# Shaping a minibinder for RecX

A tyrosine sits on a loop near the middle of this binding site, offering a ring to lean on and both a hydroxyl and a backbone for hydrogen bonds. It belongs to the regulatory protein RecX from a Halobacteriovoraceae bacterium, the target of a 68-residue, two-helix minibinder.

Target sequence: MHNSKKIQNMFETYEEIKHTQKDLDHNQDNAKDPHAKKAFDYAIRILSLRDYSIYKMKKKLQERKFSEDIIEKTIQKLLDYNYLREEEFTRIRIKQFLVKGYANSYIKQKLMQEHLNADDQTIDQIRDEQNLGHNKQLYYLIEKKLRYKEIPTEFIPKQKLRNKLCSFLATKGYNYSEINTALNEFIN

Starting binder: EDDDDDDRDIAIDIRALRREIQEDKLEKVFKRFRIFLRYRRRNGGKDDDEDAISEFRKRLEKILKKDD

Computed backbone of the complex, before any changes:
């Protein structure tokens, strides 16, 4: 309900901006070099449709056969306008991975696959801001997996459940030492 | 307030993080819309502007539906 009003307000703002008296674009100086203008106009067109890392934007410009000099100038201009905000893009990706319960090692691996980078210090700062530091995520994942389930009292089924949880948590990037310590709080 | 924060605080914190991610997604669409407006001004407005506006609406609806 409130989100529908936010959408309507956004398009009402567009109509107000459209009616604004003469909007002088001081960055029209790209018109002096038609190849630089084409590269910048292409870049902002595709940026209006989705986010790009610096790496993926460079690849898109290379696919359109712009020269490396024009590509470098275009990337720098996009950074100067804050149209490529790679640190904020990375921060958003980290938050999404935190919701999935990934350990730092797996988050870094996922970011590298997207040609992004963050060290443990950056990820831990975001964890602290979200109150998800240390083992909180690991304990949450175990609690969620065990919610509404009866834990077996017999040795063999109990060990099978423990092994299944350990395997699952290992795929999230947690090491076996911290997994075992955490599982002892839920399964004896 | 530190005597029962294991499960309740974690669930509250995850819910708050999901809301923040939704706000981040909405802010990204608003950024893209401003970039679209700049593209439009540089290229004199085009017949396909209404198609682009429809795409912005579709993206907004997709984001909102995924989070409800």
């Amino acid at each position: 309900m409130h989100n529908s009003k936010k959408i309507q307000n956004m398009f009402e703002t567009y109509e107000e901006i459209k009616h604004t008296q003469k909007d002088l674009d001081h960055n029209q100086d790209n018109a002096k070099d038609p190849h630089a203008k084409k590269a910048f106009d292409y870049a902002i067109r595709i940026l209006s449709l989705r986010d790009y890392s610096i790496y993926k934007m460079k690849k898109k410009l290379q696919e359109r056969k712009f020269s490396e000099d024009i590509i470098e100038k275009t990337i720098q201009k996009l950074l100067d306008y804050n149209y490529l905000r790679e640190e904020e893009f990375t921060r958003i990706r980290i938050k999404q991975f935190l919701v999935k319960g990934y350990a730092n090692s797996y988050i870094k691996q996922k970011l590298m696959q997207e040609h992004l980078n963050a060290d443990d210090q950056t990820i831990d700062q975001i964890r602290d801001e979200q109150n998800l530091g240390h083992n909180k995520q690991l304990y949450y994942l175990i609690e969620k997996k065990l919610r509404y389930k009866e834990i077996p009292t017999e040795f063999i089924p109990k060990q099978k459940l423990r092994n299944k949880l350990c395997s699952f948590l290992a795929t999230k990037g947690y090491n076996y030492s911290e997994i075992n310590t955490a599982l002892n709080e839920f399964i004896n | 307030e530190d005597d029962d924060d294991d499960d309740r605080d974690i669930a509250i914190d995850i819910r708050a993080l999901r809301r923040e991610i939704q706000e981040d997604k909405l802010e990204k669409v608003f950024k893209r819309f401003r970039i679209f407006l700049r593209y439009r001004r540089r290229n004199g407005g085009k017949d396909d502007d209404e198609d682009a506006i429809s795409e912005f609406r579709k993206r907004l609806e997709k984001i909102l539906k995924k989070d409800d």

That tyrosine is Tyr83. The binder's long first helix runs past it, reaching RecX's Val99 and Tyr140 at one end and Asp41 at the other, while the second helix meets the target around Phe11. All the structures and outcomes here reflect how a computer model sees the interface, and none comes from an experiment.

1. Glu55→Ala comes out ahead of the starting binder in the prediction and becomes the working design. Neither side chain keeps a contact with RecX from this spot on the second helix. Hydrogen bonds rearrange elsewhere, with binder Arg40 reaching the backbone of target Lys18 and binder Asn43 reaching target Asp41, but nothing local explains the gain.

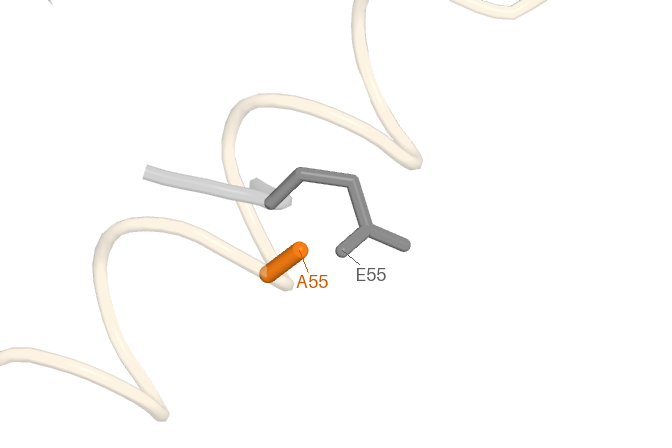
Glu55→Ala, with the old side chain in gray and the new in orange; target residues are blue in close-ups, but none is near enough to appear here. The close-ups each come from a single predicted structure, whose polar contacts are dashed; the text counts only contacts that most of the models share.

2. Lys28→Ala with Lys31→His gives a better predicted binder, and both are kept. Midway along the first helix, position 28 gives up a salt bridge to target Asp51 and packing against Phe89 and Ile92. His31 retains the lysine's contacts with target Tyr83 and adds packing and a hydrogen bond with Arg85. The binder shifts, and its Glu27 pairs with that arginine too. Less positive charge near Arg85 may be the benefit, though neither mutation can be credited alone.

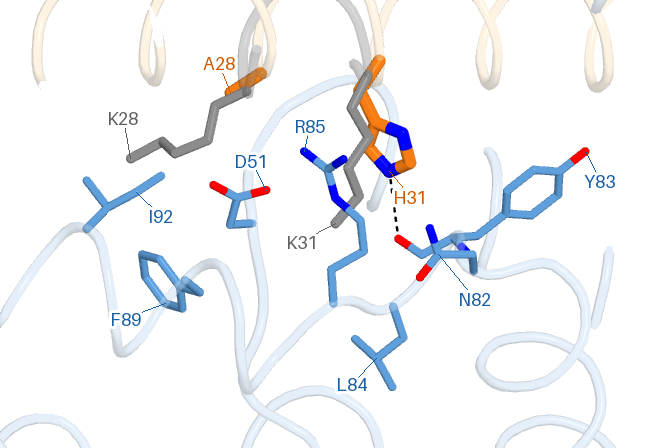
Lys28→Ala and Lys31→His among target residues including Asp51, Tyr83, Arg85 and Ile92.

3. Glu27→Arg makes no real difference to the prediction and is not adopted. The salt bridge to target Arg85 disappears, and the new arginine finds no lasting partner, so this ion pair appears dispensable.

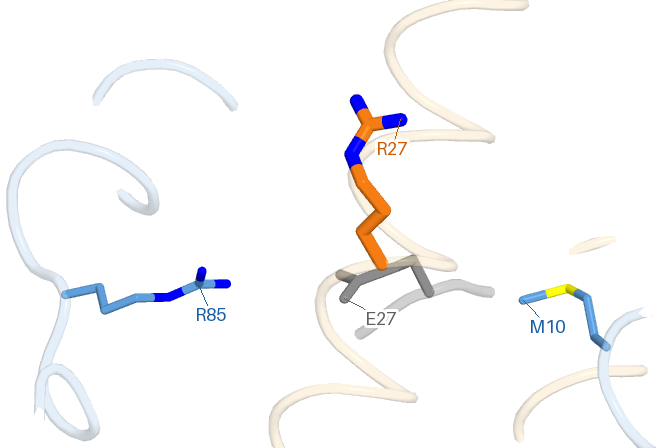
Glu27→Arg with target Met10 and Arg85.

4. Leu17→Phe with Arg42→Trp is predicted to be very harmful, and the pair is dropped. In the working design, Leu17 lies against target Lys95, Val99 and Gln130, while Arg42, at the far end of the same helix, rests on target Phe40 and forms salt bridges with Asp29 and Asp41. The mutant cannot be placed reliably on RecX, so its contacts are unknown. Added bulk, lost charge pairing or both could be responsible.

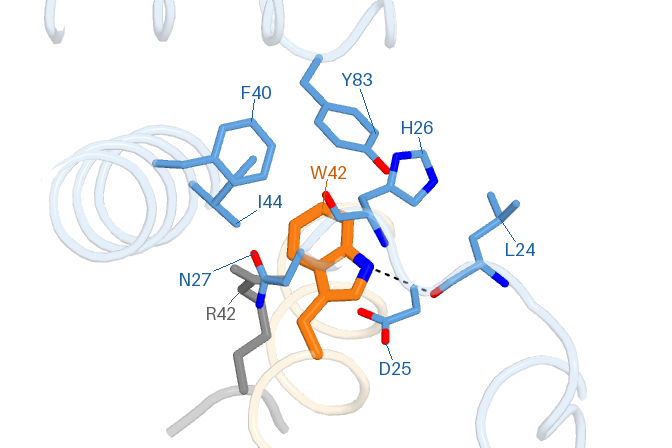
Arg42→Trp with target residues including Asp25, Phe40, Ile44 and Tyr83.

5. Leu26→Arg with Arg38→Glu comes out level, leaving the working design as it is. Position 26 trades packing on target Met10 for a positive charge near Lys6. Position 38 loses its salt bridge to target Asp25 and its hydrogen bond to Tyr83, though the glutamate lies against that tyrosine. Both changes look unfavorable, and the contacts do not explain why they cost so little.

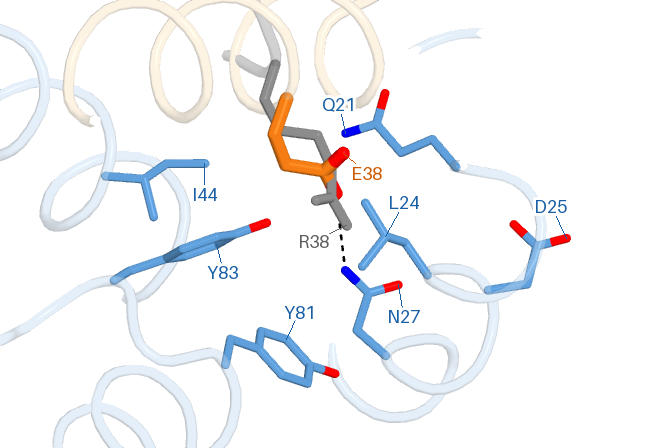
Arg38→Glu with target residues including Asp25, Tyr81 and Tyr83.

6. Arg38→Lys is predicted to be harmless, but brings no gain and is left out. Lysine preserves the salt bridge to target Asp25 and replaces the hydrogen bond to Tyr83 with packing against Tyr83 and Ile44. Together with the glutamate result, this suggests that position 38 tolerates long side chains of either charge.

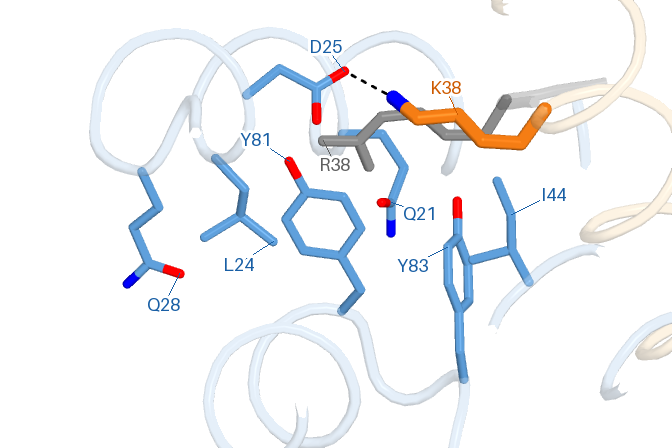
Arg38→Lys with target residues including Asp25, Ile44 and Tyr83.

7. Asp67→Leu has a neutral predicted effect and is not kept. The aspartate, in the binder's tail, only grazes target Asn3, and leucine makes no consistent contact. A hydrophobic side chain presumably offers little without a surface to bury itself against.

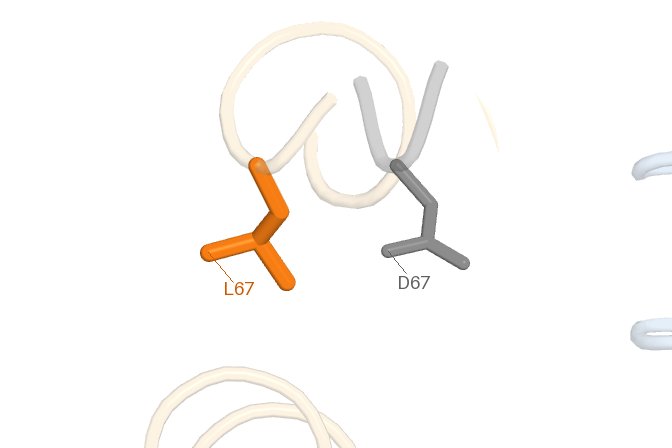
Asp67→Leu, with the old binder laid onto the new pose and no target residue close enough to draw.

8. Phe30→Val, His31→Gln and Phe33→Asn together come out behind in the prediction and are discarded. Val30 still touches target Met10, but Gln31 loses the histidine's hold on target Tyr83 and only brushes Arg85. Asn33 gives up the phenylalanine's contact with target Tyr14. The binder moves, and its Ile35 loses contact with target Leu47 and Ser48. Stripping rings from the middle of the helix probably loosens the fit, though the blame cannot be divided.

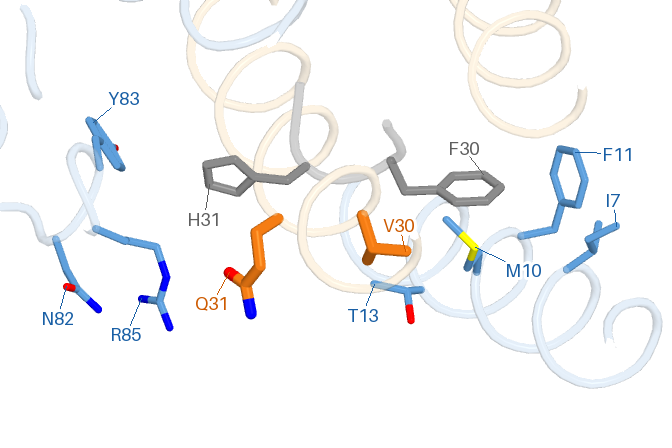
His31→Gln and Phe30→Val with target residues including Met10, Tyr83 and Arg85.

9. Leu17→Ala is predicted to be helpful and joins the working design. Where leucine presses against target Lys95, Val99 and Gln130, alanine just skims Val99, Gln130 and Leu132. Its neighbors a helical turn to either side gain packing, binder Asp13 on target Asn131 and binder Ile21 on target Val99. A plausible reading is that the smaller side chain lets this stretch of helix settle against RecX.

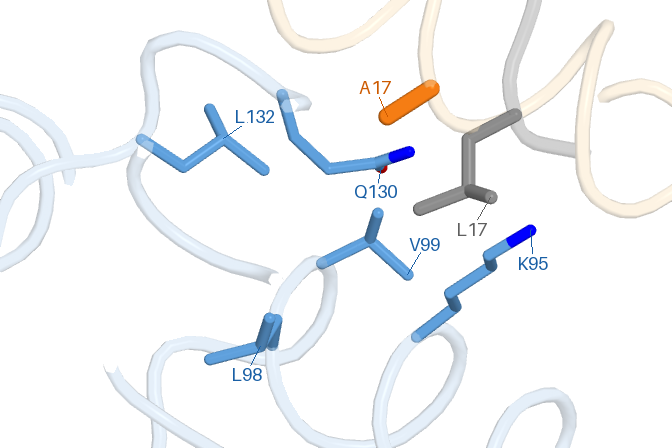
Leu17→Ala with target Lys95, Leu98, Val99, Gln130 and Leu132.

10. Ile10→Phe, Ala17→Asn and Arg57→Gly make a poorer predicted binder, so none is retained. Phe10 stays on target Tyr140 but exchanges Leu132 and Lys136 for Lys144. Asn17 lies against target Gln130, Gly57 loses the arginine's packing on target Phe11, and the pose changes. Extra bulk at 10 or 17 could be at fault, as could glycine's tendency to weaken a helix.

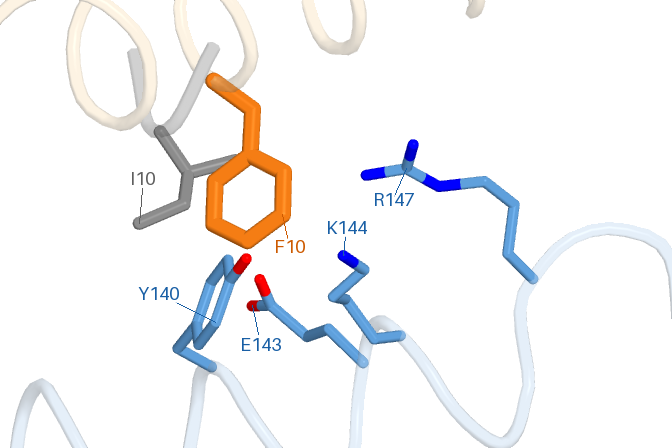
Ile10→Phe with target Tyr140, Glu143, Lys144 and Arg147, the old binder laid onto the new pose.

11. For Phe36→Tyr with Arg42→Asp, the predicted effect is negative, and the working design stands. As the binder shifts, position 36 leaves target Tyr14 and makes only faint contact with Ser48. Asp42 gains a backbone hydrogen bond with target Lys37, but loses the packing on Phe40 and puts a negative charge beside Asp41, the arginine's salt bridge partner. Repulsion is a reasonable suspect, although the tyrosine may contribute.

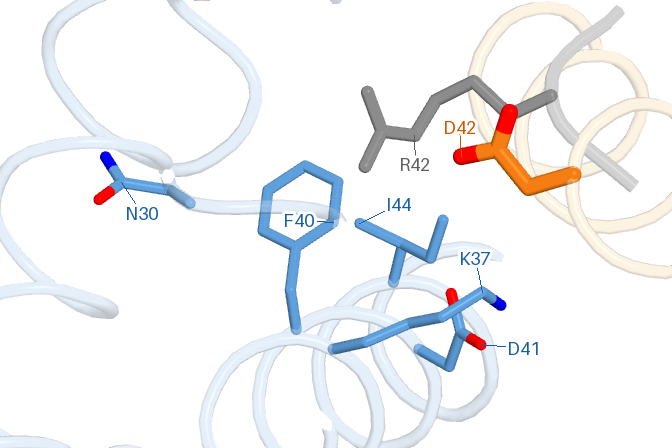
Arg42→Asp with target residues including Lys37, Phe40 and Asp41.

12. Ile35→Leu is predicted to be harmful and is set aside. Isoleucine nestles among target Ile44, Ser48 and Tyr83, whereas leucine touches Leu47 in place of Ile44. Nearby, binder His31 loses a hydrogen bond to the backbone of target Asn82. The two side chains are hydrophobic isomers, so this patch seems sensitive to where the chain branches.

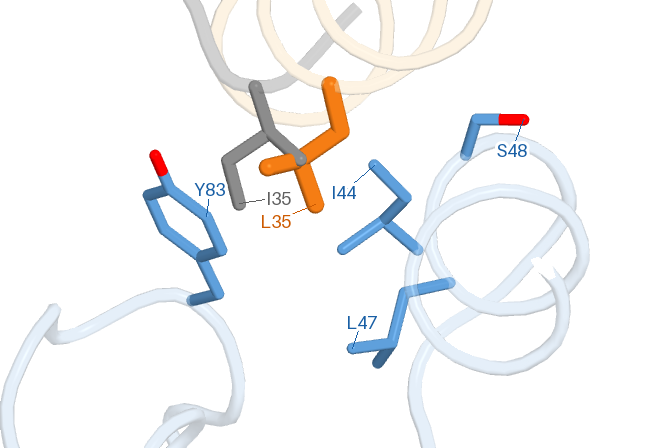
Ile35→Leu with target Ile44, Leu47, Ser48 and Tyr83.

13. Glu20→Asp leaves the prediction about where it was and is not taken up in this trial. Although one carbon shorter, aspartate makes the same salt bridge to target Lys95 and hydrogen bond to Gln130. Either acid can apparently reach them from the first helix.

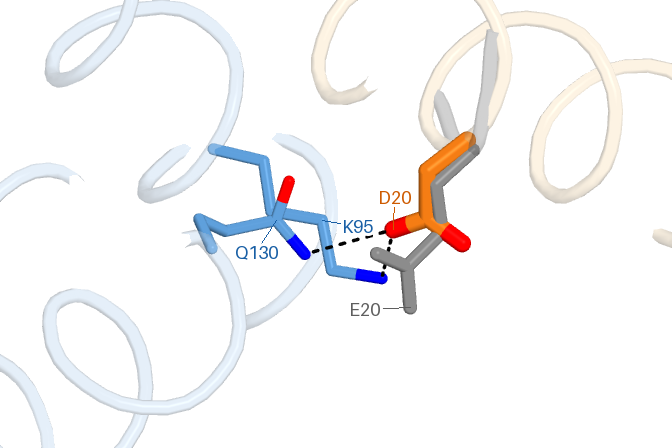
Glu20→Asp with target Lys95 and Gln130.

14. Phe33→Val comes out behind in the prediction, so the phenylalanine stays. In the working design its ring rests on target Met10, while valine touches Tyr14 instead. The binder repositions, and its Phe30 loses target Lys6 and Ile7. Since asparagine here also belongs to a poorer variant, the large ring may help seat the binder against this target helix.

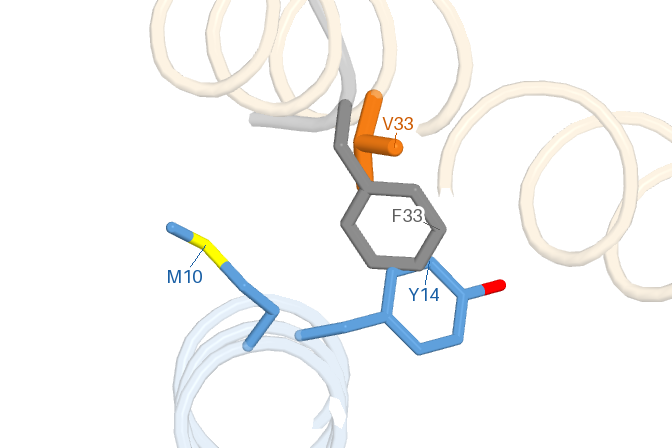
Phe33→Val with target Met10 and Tyr14.

15. Asp13→Ala, Ile14→Leu and Arg18→Lys are together predicted to be harmless, with no advantage to carry forward. Ala13 still touches target Asn131 but loses the salt bridge to Lys136. Leu14 adds target Val99 and Leu132 to the existing contact with Tyr140, and Lys18 lies on target Val99 as arginine does. The extra packing may offset the lost ion pair, or neither may matter much.

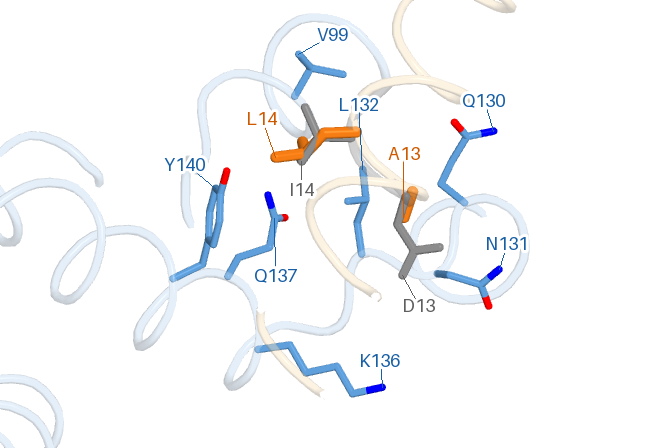
Ile14→Leu and Asp13→Ala with target residues including Val99, Asn131, Leu132, Lys136 and Tyr140.

16. Arg8→Thr, Glu20→Asp and Asp51→Arg have a positive predicted effect, and all enter the working design. Thr8, in the binder's opening loop, lightly touches target Tyr140 and Arg147, where arginine has no stable contact. Asp20 keeps the glutamate's partners, and binder position 51, on the second helix, holds no contact before or after. Binder Asp3 now engages target Tyr140 and forms a salt bridge with Lys144. Removing Arg8 may let the acidic loop approach this basic patch. Glu20→Asp is neutral alone, which points toward the other mutations without separating them.

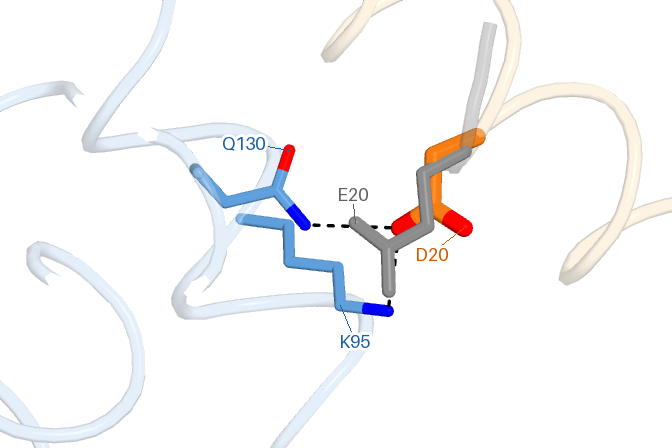
Glu20→Asp beside target Lys95 and Gln130.

The best design overall carries Arg8→Thr, Leu17→Ala, Glu20→Asp, Lys28→Ala, Lys31→His, Asp51→Arg and Glu55→Ala. It is a far better predicted binder than the starting design, and its interface is modelled with confidence.

Final binder: EDDDDDDTDIAIDIRAARRDIQEDKLEAVFHRFRIFLRYRRRNGGKDDDERAISAFRKRLEKILKKDD

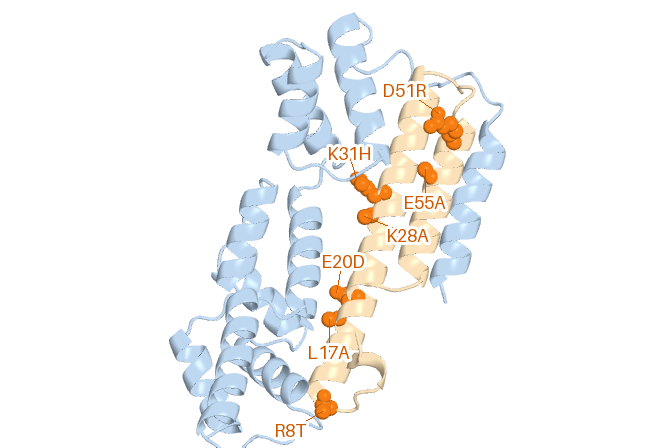
The whole final complex, with RecX in pale blue, the binder in pale orange and the side chains that differ from the start as orange spheres.

## What RecX wants from a binder

The predictions favor a long helix with a closely fitted hydrophobic middle. The clearest evidence, from single mutations, supports isoleucine at binder position 35 against target Ile44, Ser48 and Tyr83, phenylalanine at 33 against target Met10 and Tyr14, and a small alanine at 17 facing target Gln130. Alanine is also preferred to glutamate at 55, for reasons the contacts leave unclear.

Combined mutations give less certain support to histidine at 31 beside target Tyr83 and Arg85, accompanied by alanine at 28, and to arginine at 42 beside target Asp41. They also point to an acidic opening loop, with threonine at 8, near target Lys144 and Arg147. Either acid serves at binder position 20, while the salt bridges from 27 and 38 appear optional.

The predictions argue against leucine at 35, a smaller side chain at 33 and bulk at 17, and more tentatively against an acid or a tryptophan at 42. On this surface, they seem to reward side chains of fitting size and shape more consistently than any single salt bridge.